Interviewer: The target is a PqqD family protein from Coriobacteriales: MSTSTIHTMNSPAPRREVPMKIAKGFVRRAVGDSYMVVPVGMRTQDIPGVIALSETGDFIWRKLENGATEEELVDALLVEYDVDRQRAEAGVRGFVAELADKGWLED

The starting antibody Fv, with its heavy (HC) and light (LC) chains each numbered sequentially, is: VH: EVQLQESGTELVKPGASVKISCKASGYTFTDYEMHWVKQRPEQGLEWIGYIFLGNGEVKYNEKFKVKATLTADQSSSTAYMQLNSLTSEDSAVYFCKRQQIFIPTFDYWGQGTTLTVSS VL: DIELTQSPSSLSASLGGKVTITCKASQDIDDGLGWYQHKPGKGPRLLIHYTEYLEPGIPSRFRGSGSGRDYSFSISNLEGGDIATYYCLQDYGGSTFGGGTKLEIK

In silico complex, binder last:
């Protein structure tokens, strides 16, 4: 492919090697103009409410439903939205850290 | 464990300035927004603004854009709010609040700083 | 600016009872209203967002409802740990808190 050399020249930005995926027990709901994640099944015993997400938070959650690395999440945000890279990187790191701490990621 | 430790009680004169601090620990300081909130009994809680150290963004409630200046020091993981031209209307409890960028309801609050402005 | 009028300013109730607090906005805020609990010496804690949705870890005896300009918050089966001041917050336009309601339990 004549453009393959362009596609192989990546940014020097850090890469994340391990894909992350949302653990089972959540469904997404749109409620009015808001983005929500609802615990279901056994999770309702420990999480009786919903999780409010920003628009970009919902976008990232959807990517994590299928599995993604941190770098893939940042890159997806930068392609889809006109957002600052530093804010996207910080947002993704913090989001993933919160989910990991709460046991909401597989593994 | 996430902790936000605010400066203690401040007693200041009208017309002066004060700079209150919020020292963060237990998380990566530059990955979150730091918000400030004013509490007065008759006014309830009022949002002042936030700072995001990762990209230098500061945003203010219009009511406070002249009154307050938000800064931070990454090396000490400390956020600051300076309040200028103090009057009795500025006497209040001031909270810092860490907020996650994508999950705004994942927040943590400091214990509050009581500011008293009196002659 | 959007003002929130919270009532009552104080309440006294019995253990096991129920209380209801109201919050009226100066304009339609499209359900963009939350409820905070504040105990002296501690930071405020978000209980409910977007009118009716409980935050993770908040018991279902806390409930929110409303629409447009008129919102309510209730606590059922009151416990001693519920002694606090409660605030509504709107985030539809800027951020505005209500005046607060002090709850005492006998």
């Amino acid at each position: 492919m004549s453009t393959s050399t362009i596609h192989t020249m990546n940014s020097p930005a850090p890469r994340r090697e391990v894909p992350m995926k949302i653990a089972k027990g959540f469904v997404r709901r749109a409620v009015g103009d808001s983005y929500m994640v609802v615990p279901v099944g056994m999770r309702t015993q420990d999480i009786p409410g919903v999780i409010a997400l920003s628009e970009t938070g919902d976008f990232i959650w959807r990517k994590l439903e299928n599995g993604a690395t941190e770098e893939e999440l940042v890159d997806a945000l930068l392609v889809e939205y006109d957002v600052d890279r530093q804010r996207a990187e910080a947002g993704v790191r913090g989001f993933v850290a919160e989910l990991a701490d709460k046991g909401w990621l597989e593994d | 464990e996430v902790q936000l430790q605010e400066s203690g009680t401040e007693l200041v004169k009208p017309g002066a300035s004060v700079k209150i601090s919020c020292k963060a620990s237990g998380y990566t300081f530059t990955d979150y927004e730091m918000h400030w909130v004013k509490q007065r009994p008759e006014q309830g809680l009022e949002w002042i603004g936030y700072i995001f150290l990762g990209n230098g963004e500061v945003k203010y409630n219009e009511k406070f854009k002249v009154k307050a200046t938000l800064t931070a020091d990454q090396s000490s993981s400390t956020a600051y709010m300076q309040l200028n031209s103090l009057t009795s209307e500025d006497s209040a409890v001031y909270f810092c609040k860490r907020q996650q960028i994508f999950i705004p309801t994942f927040d943590y609050w400091g214990q509050g700083t009581t500011l008293t402005v009196s002659s | 600016d959007i003002e929130l009028t919270q009532s009552p300013s104080s309440l006294s109730a019995s253990l096991g009872g129920k209380v209801t607090i109201t919050c009226k906005a100066s304009q339609d805020i499209d359900d963009g209203l939350g409820w905070y609990q504040h105990k002296p010496g501690k930071g405020p804690r978000l209980l409910i967002h977007y009118t009716e949705y409980l935050e993770p870890g908040i018991p279902s005896r806390f409930r929110g409802s409303g629409s447009g300009r008129d919102y309510s918050f209730s606590i059922s089966n009151l416990e001693g740990g519920d002694i606090a001041t409660y605030y509504c917050l709107q985030d539809y336009g800027g951020s505005t808190f209500g005046g607060g309601t002090k709850l005492e339990i006998k």

Designer: Every structure and every effect on binding here is a computed prediction rather than a measurement.

Interviewer: Briefly, what do HC D31E, HC I101F and LC Y50K together do to binding?

Designer: They are predicted to impair it. HC E31 keeps the aspartate's salt bridge to the target's R93, but HC F101 loses the isoleucine's contact with R87. In CDR-L2, lysine replaces neither the tyrosine's packing against V31, S34 and M36 nor its hydrogen bond to the V31 backbone. The pose shifts too, so the cost is hard to assign. The starting design remains the parent sequence.

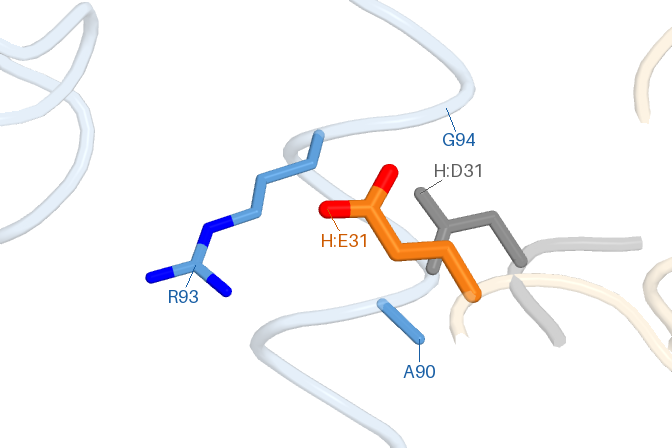
HC D31E beside the target's A90, R93 and G94, with the old side chain gray, the new one orange and target residues blue. The close-ups each come from a single predicted structure, whose polar contacts are dashed; the description keeps to bonds found in a majority of the models.

Interviewer: Does HC R98H with LC Y50M raise, lower or preserve binding?

Designer: It lowers predicted binding, so neither swap stays. HC R98 in CDR-H3 forms a salt bridge with the target's E98, which the shorter, mostly neutral histidine only grazes. LC M50 still lies against S34 and M36 but gives up V31, including the hydrogen bond. HC Y108 gains a hydrogen bond to E98, apparently too little to compensate.

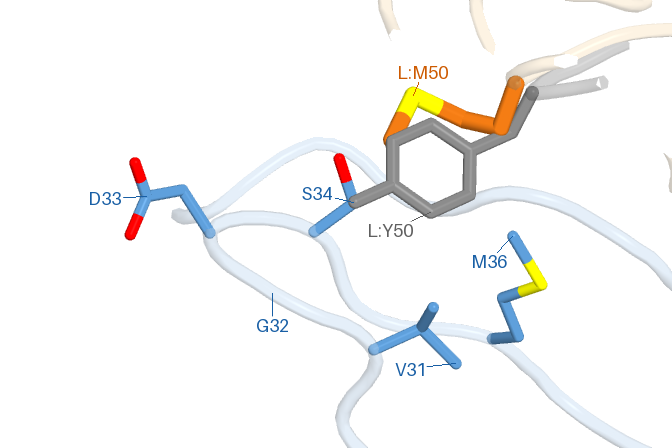
LC Y50M with the target's V31, S34 and M36.

Interviewer: Should the pairing of HC F52Y and HC G54A be avoided?

Designer: Yes, predicted binding drops sharply, and we keep the parent sequence. In CDR-H2, HC F52 rests against the target's R87 and A90, while HC G54 skims Q86. Both swaps add bulk there and might crowd it, but the candidate has no reliable pose to check that against.

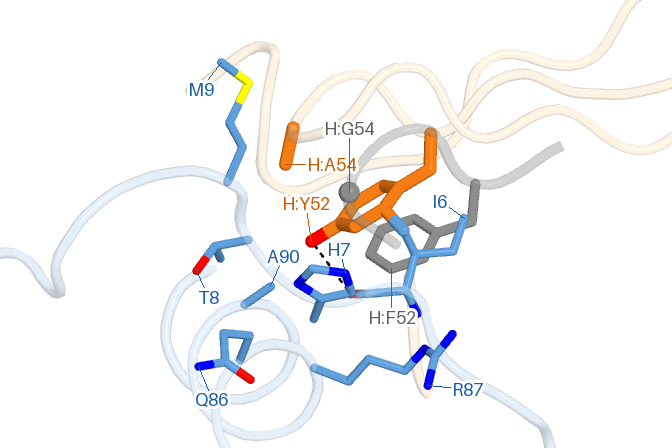
HC F52Y and HC G54A with the target's Q86, R87 and A90.

Interviewer: What is your best estimate for HC F102A with LC Y53W: stronger, weaker or preserved binding?

Designer: Preserved, by this estimate, so the parent sequence stands. HC F102 reaches into a largely hydrophobic pocket formed by the target's T56, G57, I60, L77, G91, V92 and F95. Alanine retains only F95 of these, though its backbone still hydrogen-bonds to S54. Meanwhile, the larger ring of LC W53 adds M36 to the tyrosine's contact with V50. That gain may offset the loss, or the pocket may matter less than it appears to.

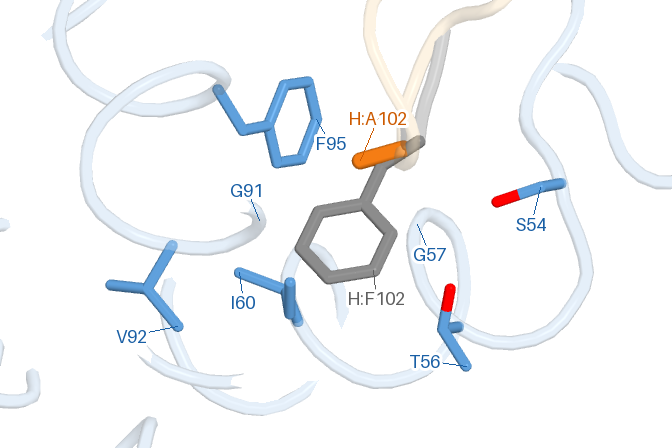
HC F102A with the target's S54, I60, V92 and F95.

Interviewer: How does a candidate with HC E33D, HC F52S and LC Y50W compare with the parent sequence in affinity?

Designer: It falls far short in the prediction and is dropped. Its placement is uncertain, so I can only reason from the old contacts. Shortening HC E33 could strain its salt bridge to the target's R87, serine removes the ring lying against R87 and A90, and tryptophan may not fit the tyrosine's site by V31 and M36.

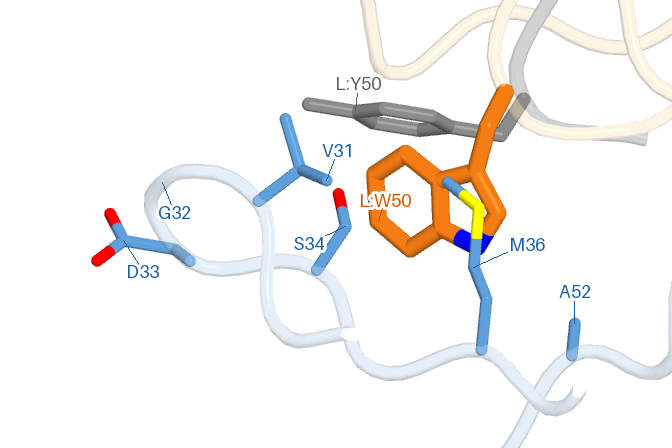
LC Y50W with the target's V31, S34 and M36.

Interviewer: After HC D31T, HC Q100F and HC I101F, does the binder attach better?

Designer: No, it is predicted to attach far less well, with no dependable pose, so all three go. Threonine lacks HC D31's charge for pairing with the target's R93. Phenylalanine cannot reproduce HC Q100's side-chain hydrogen bond to the G91 backbone, and another ring at HC 101, by R87, may overcrowd the loop.

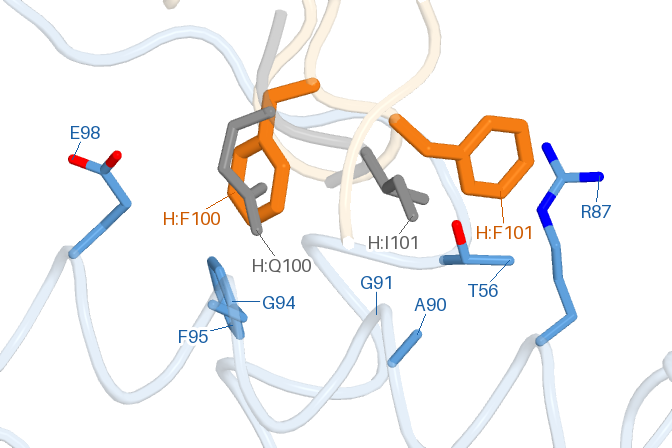
HC Q100F and HC I101F with the target's R87, G91 and F95.

Interviewer: In brief, HC F102R with LC L54Y?

Designer: They severely impair predicted binding and are discarded. No convincing complex emerges, but arginine would bring a charge into the greasy pocket around the target's I60 and L77, plausibly a harsher change than alanine. LC L54 bonds to V50 through its backbone, which tyrosine could also do, though the ring might disturb the loop.

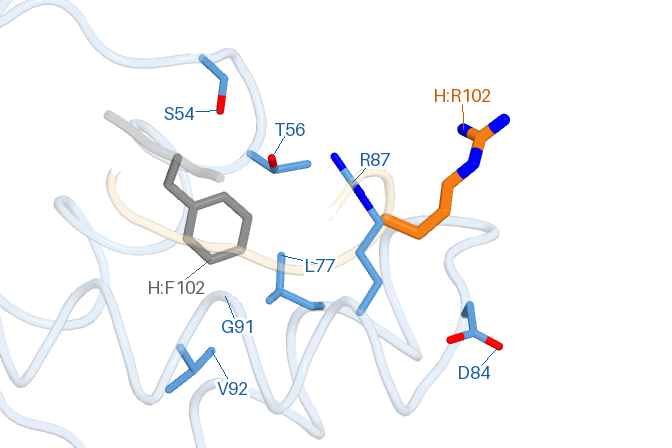
HC F102R laid onto the parent sequence's pose, with the target's T56, L77, G91 and V92.

Interviewer: Do HC N55K, HC I103T and LC Y50Q raise binding, lower it or leave it unchanged?

Designer: They lower it greatly in the prediction, leaving the pose unresolved and the parent sequence in place. HC I103 covers the target's hydrophobic I51, L53 and F95, a poor setting for the smaller, polar threonine. Glutamine removes LC Y50's aromatic surface. HC N55 only brushes D84 and Q86, so the lysine's part is unclear.

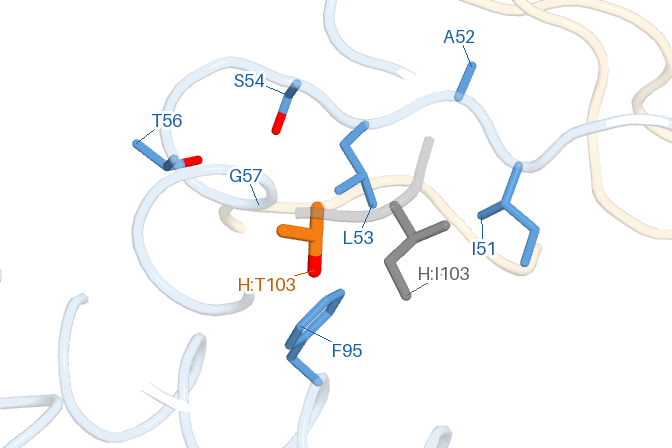
HC I103T with the target's I51, L53 and F95.

Interviewer: Should we steer clear of combining HC D31K, HC R98Y and HC P104G?

Designer: Yes, computed binding drops steeply, so none is kept. Lysine would turn HC D31's attraction to the target's R93 into repulsion, and tyrosine forfeits the salt bridge to E98. HC P104 has only slight contact with A52 and S54, but glycine could loosen CDR-H3. With no trustworthy pose, these remain inferences.

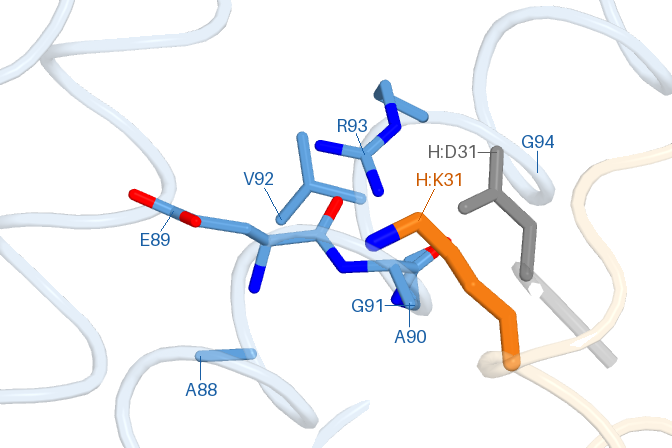
HC D31K laid onto the parent sequence's pose, with the target's A90, R93 and G94.

Interviewer: Would you estimate that HC E33R with HC F106G strengthens, weakens or preserves binding?

Designer: Weakens it greatly, by this estimate, and the parent sequence carries on. The candidate cannot be placed with confidence. Arginine would set a positive charge opposite the target's R87, formerly HC E33's partner, while glycine strips away the ring that sits against E98, K102 and W104. Either could be costly.

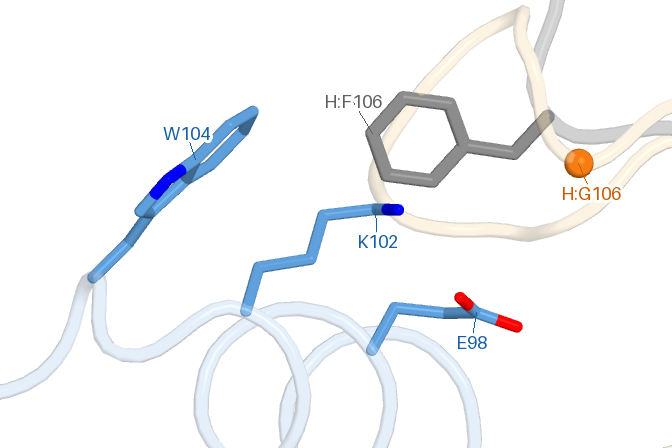
HC F106G laid onto the parent sequence's pose, with the target's E98, K102 and W104.

Interviewer: How does predicted affinity with HC Q100N, HC I103L and HC T105N compare?

Designer: It outperforms the parent sequence, and this candidate takes over that role. HC N100 keeps the hydrogen bond to the target's G91 backbone while letting go of F95. HC L103 stays hydrophobic and holds F95, trading I51 and L53 for E98. HC N105 settles against A52, which threonine hardly reached. CDR-H3 may simply fit better, though no single swap can take the credit.

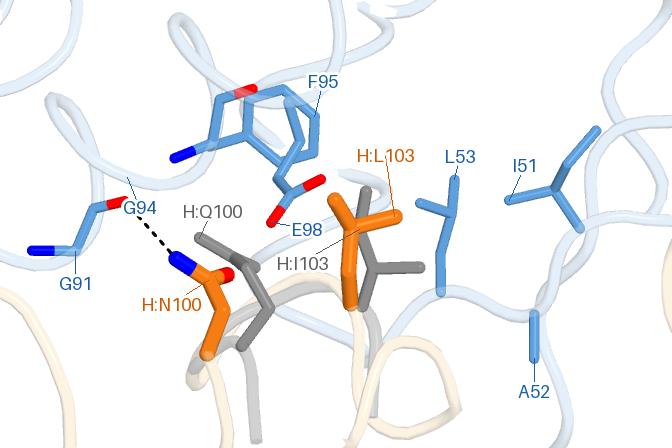
HC I103L and HC Q100N with the target's I51, L53, G91, F95 and E98.

Interviewer: With HC N55D and LC E55N added, does it attach better than before?

Designer: Yes, it is predicted to attach better, and both swaps join the parent sequence. Their own contacts don't explain why. HC D55 sits near the target's similarly negative D84, and LC N55 skims G49 and V50 as the glutamate did. The benefit may be indirect: LC H49 gains M36 and a hydrogen bond to the V50 backbone, and LC P56 gains I51. HC N100, however, loses its bond to G91.

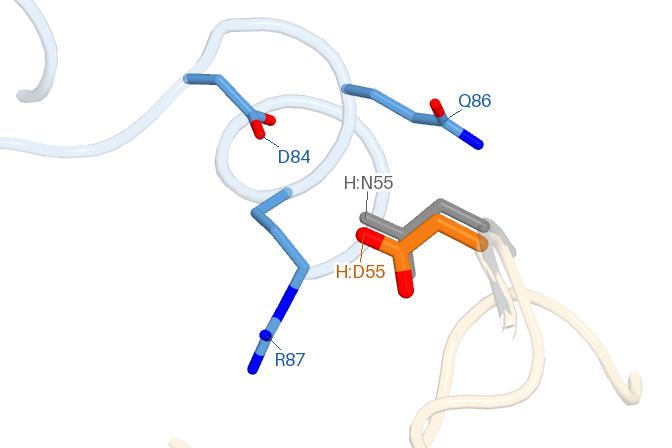
HC N55D with the target's D84, Q86 and R87.

Interviewer: Briefly, LC N55T with LC P56D?

Designer: They impair predicted binding, so we leave them out. LC D56 forms a salt bridge with the target's K102 but surrenders the proline's packing against V50, I51 and W104, and LC T55 loses the asparagine's faint contacts. An exposed charge pair may be worth less here than nonpolar contact from a rigid ring.

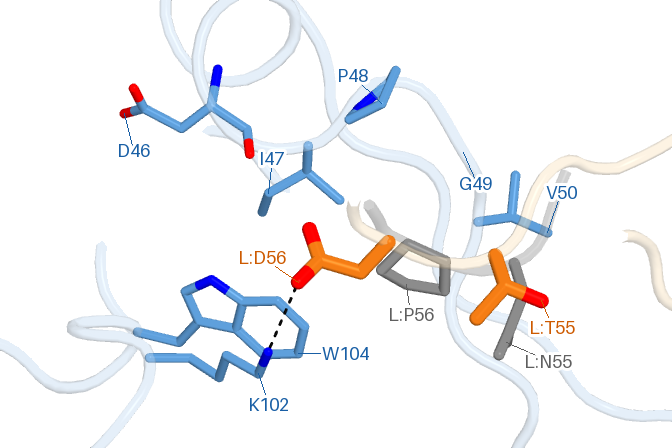
LC P56D and LC N55T with the target's G49, V50, K102 and W104.

Interviewer: Is binding raised, lowered or preserved by HC F102I with HC L103F?

Designer: It is lowered a great deal in the prediction, and the parent sequence is unchanged. HC I102 keeps the backbone bond to the target's S54 and touches G57 and F95, but loses T56, I60, L77 and G91. HC F103 spreads across I51, L53, W61, F95 and L99. Since the alanine candidate tolerated vacating the pocket, that loss is an incomplete explanation. Branching at HC 102 or bulk at HC 103 might strain the loop.

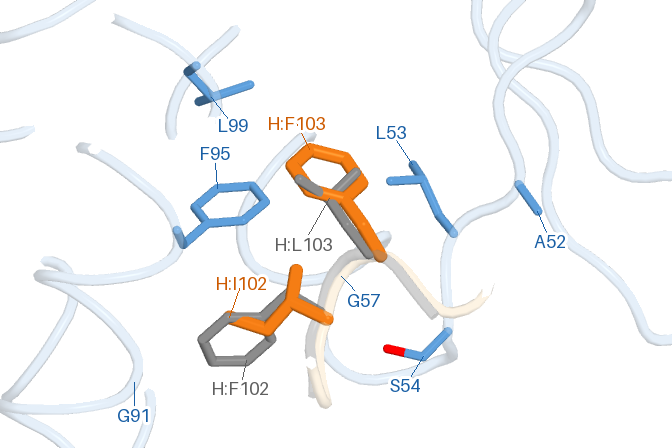
HC F102I and HC L103F with the target's L53, S54, G57, F95 and L99.

Interviewer: Should HC G54A with LC D30R be avoided?

Designer: No, the pair boosts predicted binding and is carried forward. LC D30 in CDR-L1 has no lasting contact in the parent sequence, whereas arginine forms a salt bridge with the target's D33. HC A54 retains glycine's backbone hydrogen bond to Q86. Nearby, HC D55 pairs with R87, and LC Y50 bonds to the D33 backbone. The charge reversal is a plausible contributor, though not isolated. Alanine is tolerable here, which casts suspicion on HC F52Y in their earlier pairing, albeit in a different background.

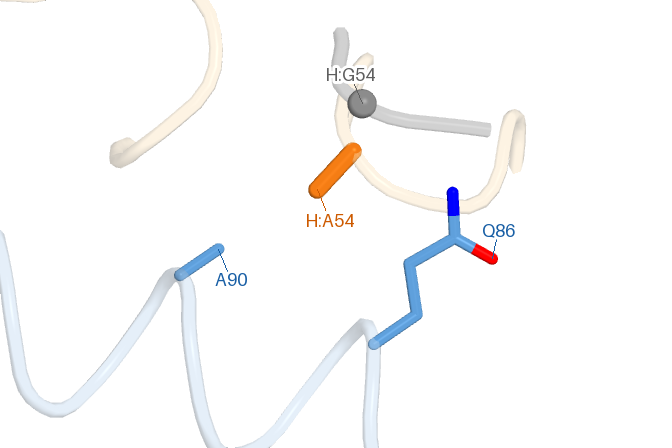
HC G54A with the target's Q86 and A90.

Interviewer: Which design comes out best overall?

Designer: That last candidate, predicted to bind far better than the start, with a confidently modelled interface. It carries HC G54A, N55D, Q100N, I103L and T105N, plus LC D30R and E55N: VH: EVQLQESGTELVKPGASVKISCKASGYTFTDYEMHWVKQRPEQGLEWIGYIFLADGEVKYNEKFKVKATLTADQSSSTAYMQLNSLTSEDSAVYFCKRQNIFLPNFDYWGQGTTLTVSS VL: DIELTQSPSSLSASLGGKVTITCKASQDIRDGLGWYQHKPGKGPRLLIHYTEYLNPGIPSRFRGSGSGRDYSFSISNLEGGDIATYYCLQDYGGSTFGGGTKLEIK

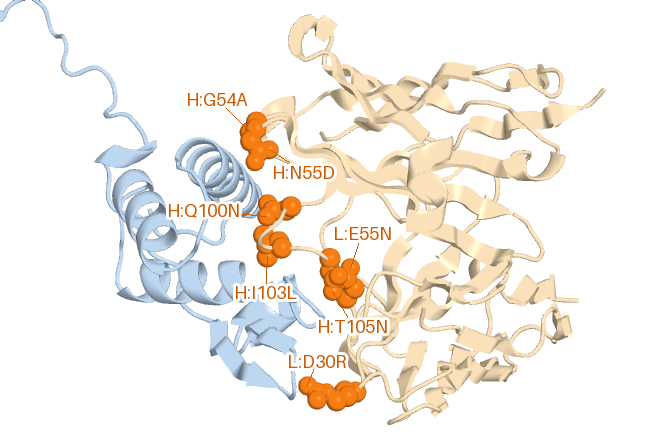
The whole final complex, with the target pale blue, the binder pale orange and side chains that differ from the start as orange spheres.

Interviewer: What does this target want from a binder?

Designer: The predictions favor a hydrophobic center with complementary charges around it. In CDR-H3, HC F102 occupies the pocket and bonds through its backbone to the target's S54, HC L103 covers F95, and HC F106 meets K102 and W104. The smaller HC N100 and polar HC N105 suit the same loop.

Around that center, they favor acids at HC 31 for the target's R93 and at HC 55 and 57 for R87, and arginines at HC 98 for E98 and LC 30 for D33. HC F52 supplies a ring against R87 and A90. LC Y50 and Y53 cover V31 and M36, while LC H49, L54 and P56 hold the stretch around V50.

They disfavor positive charges facing R87 or R93, charged or polar replacements at HC 102 and 103, and swapping out HC F52, HC R98, LC Y50 or LC P56. Because every candidate combines swaps, these preferences are firmer for the combinations than for any one residue.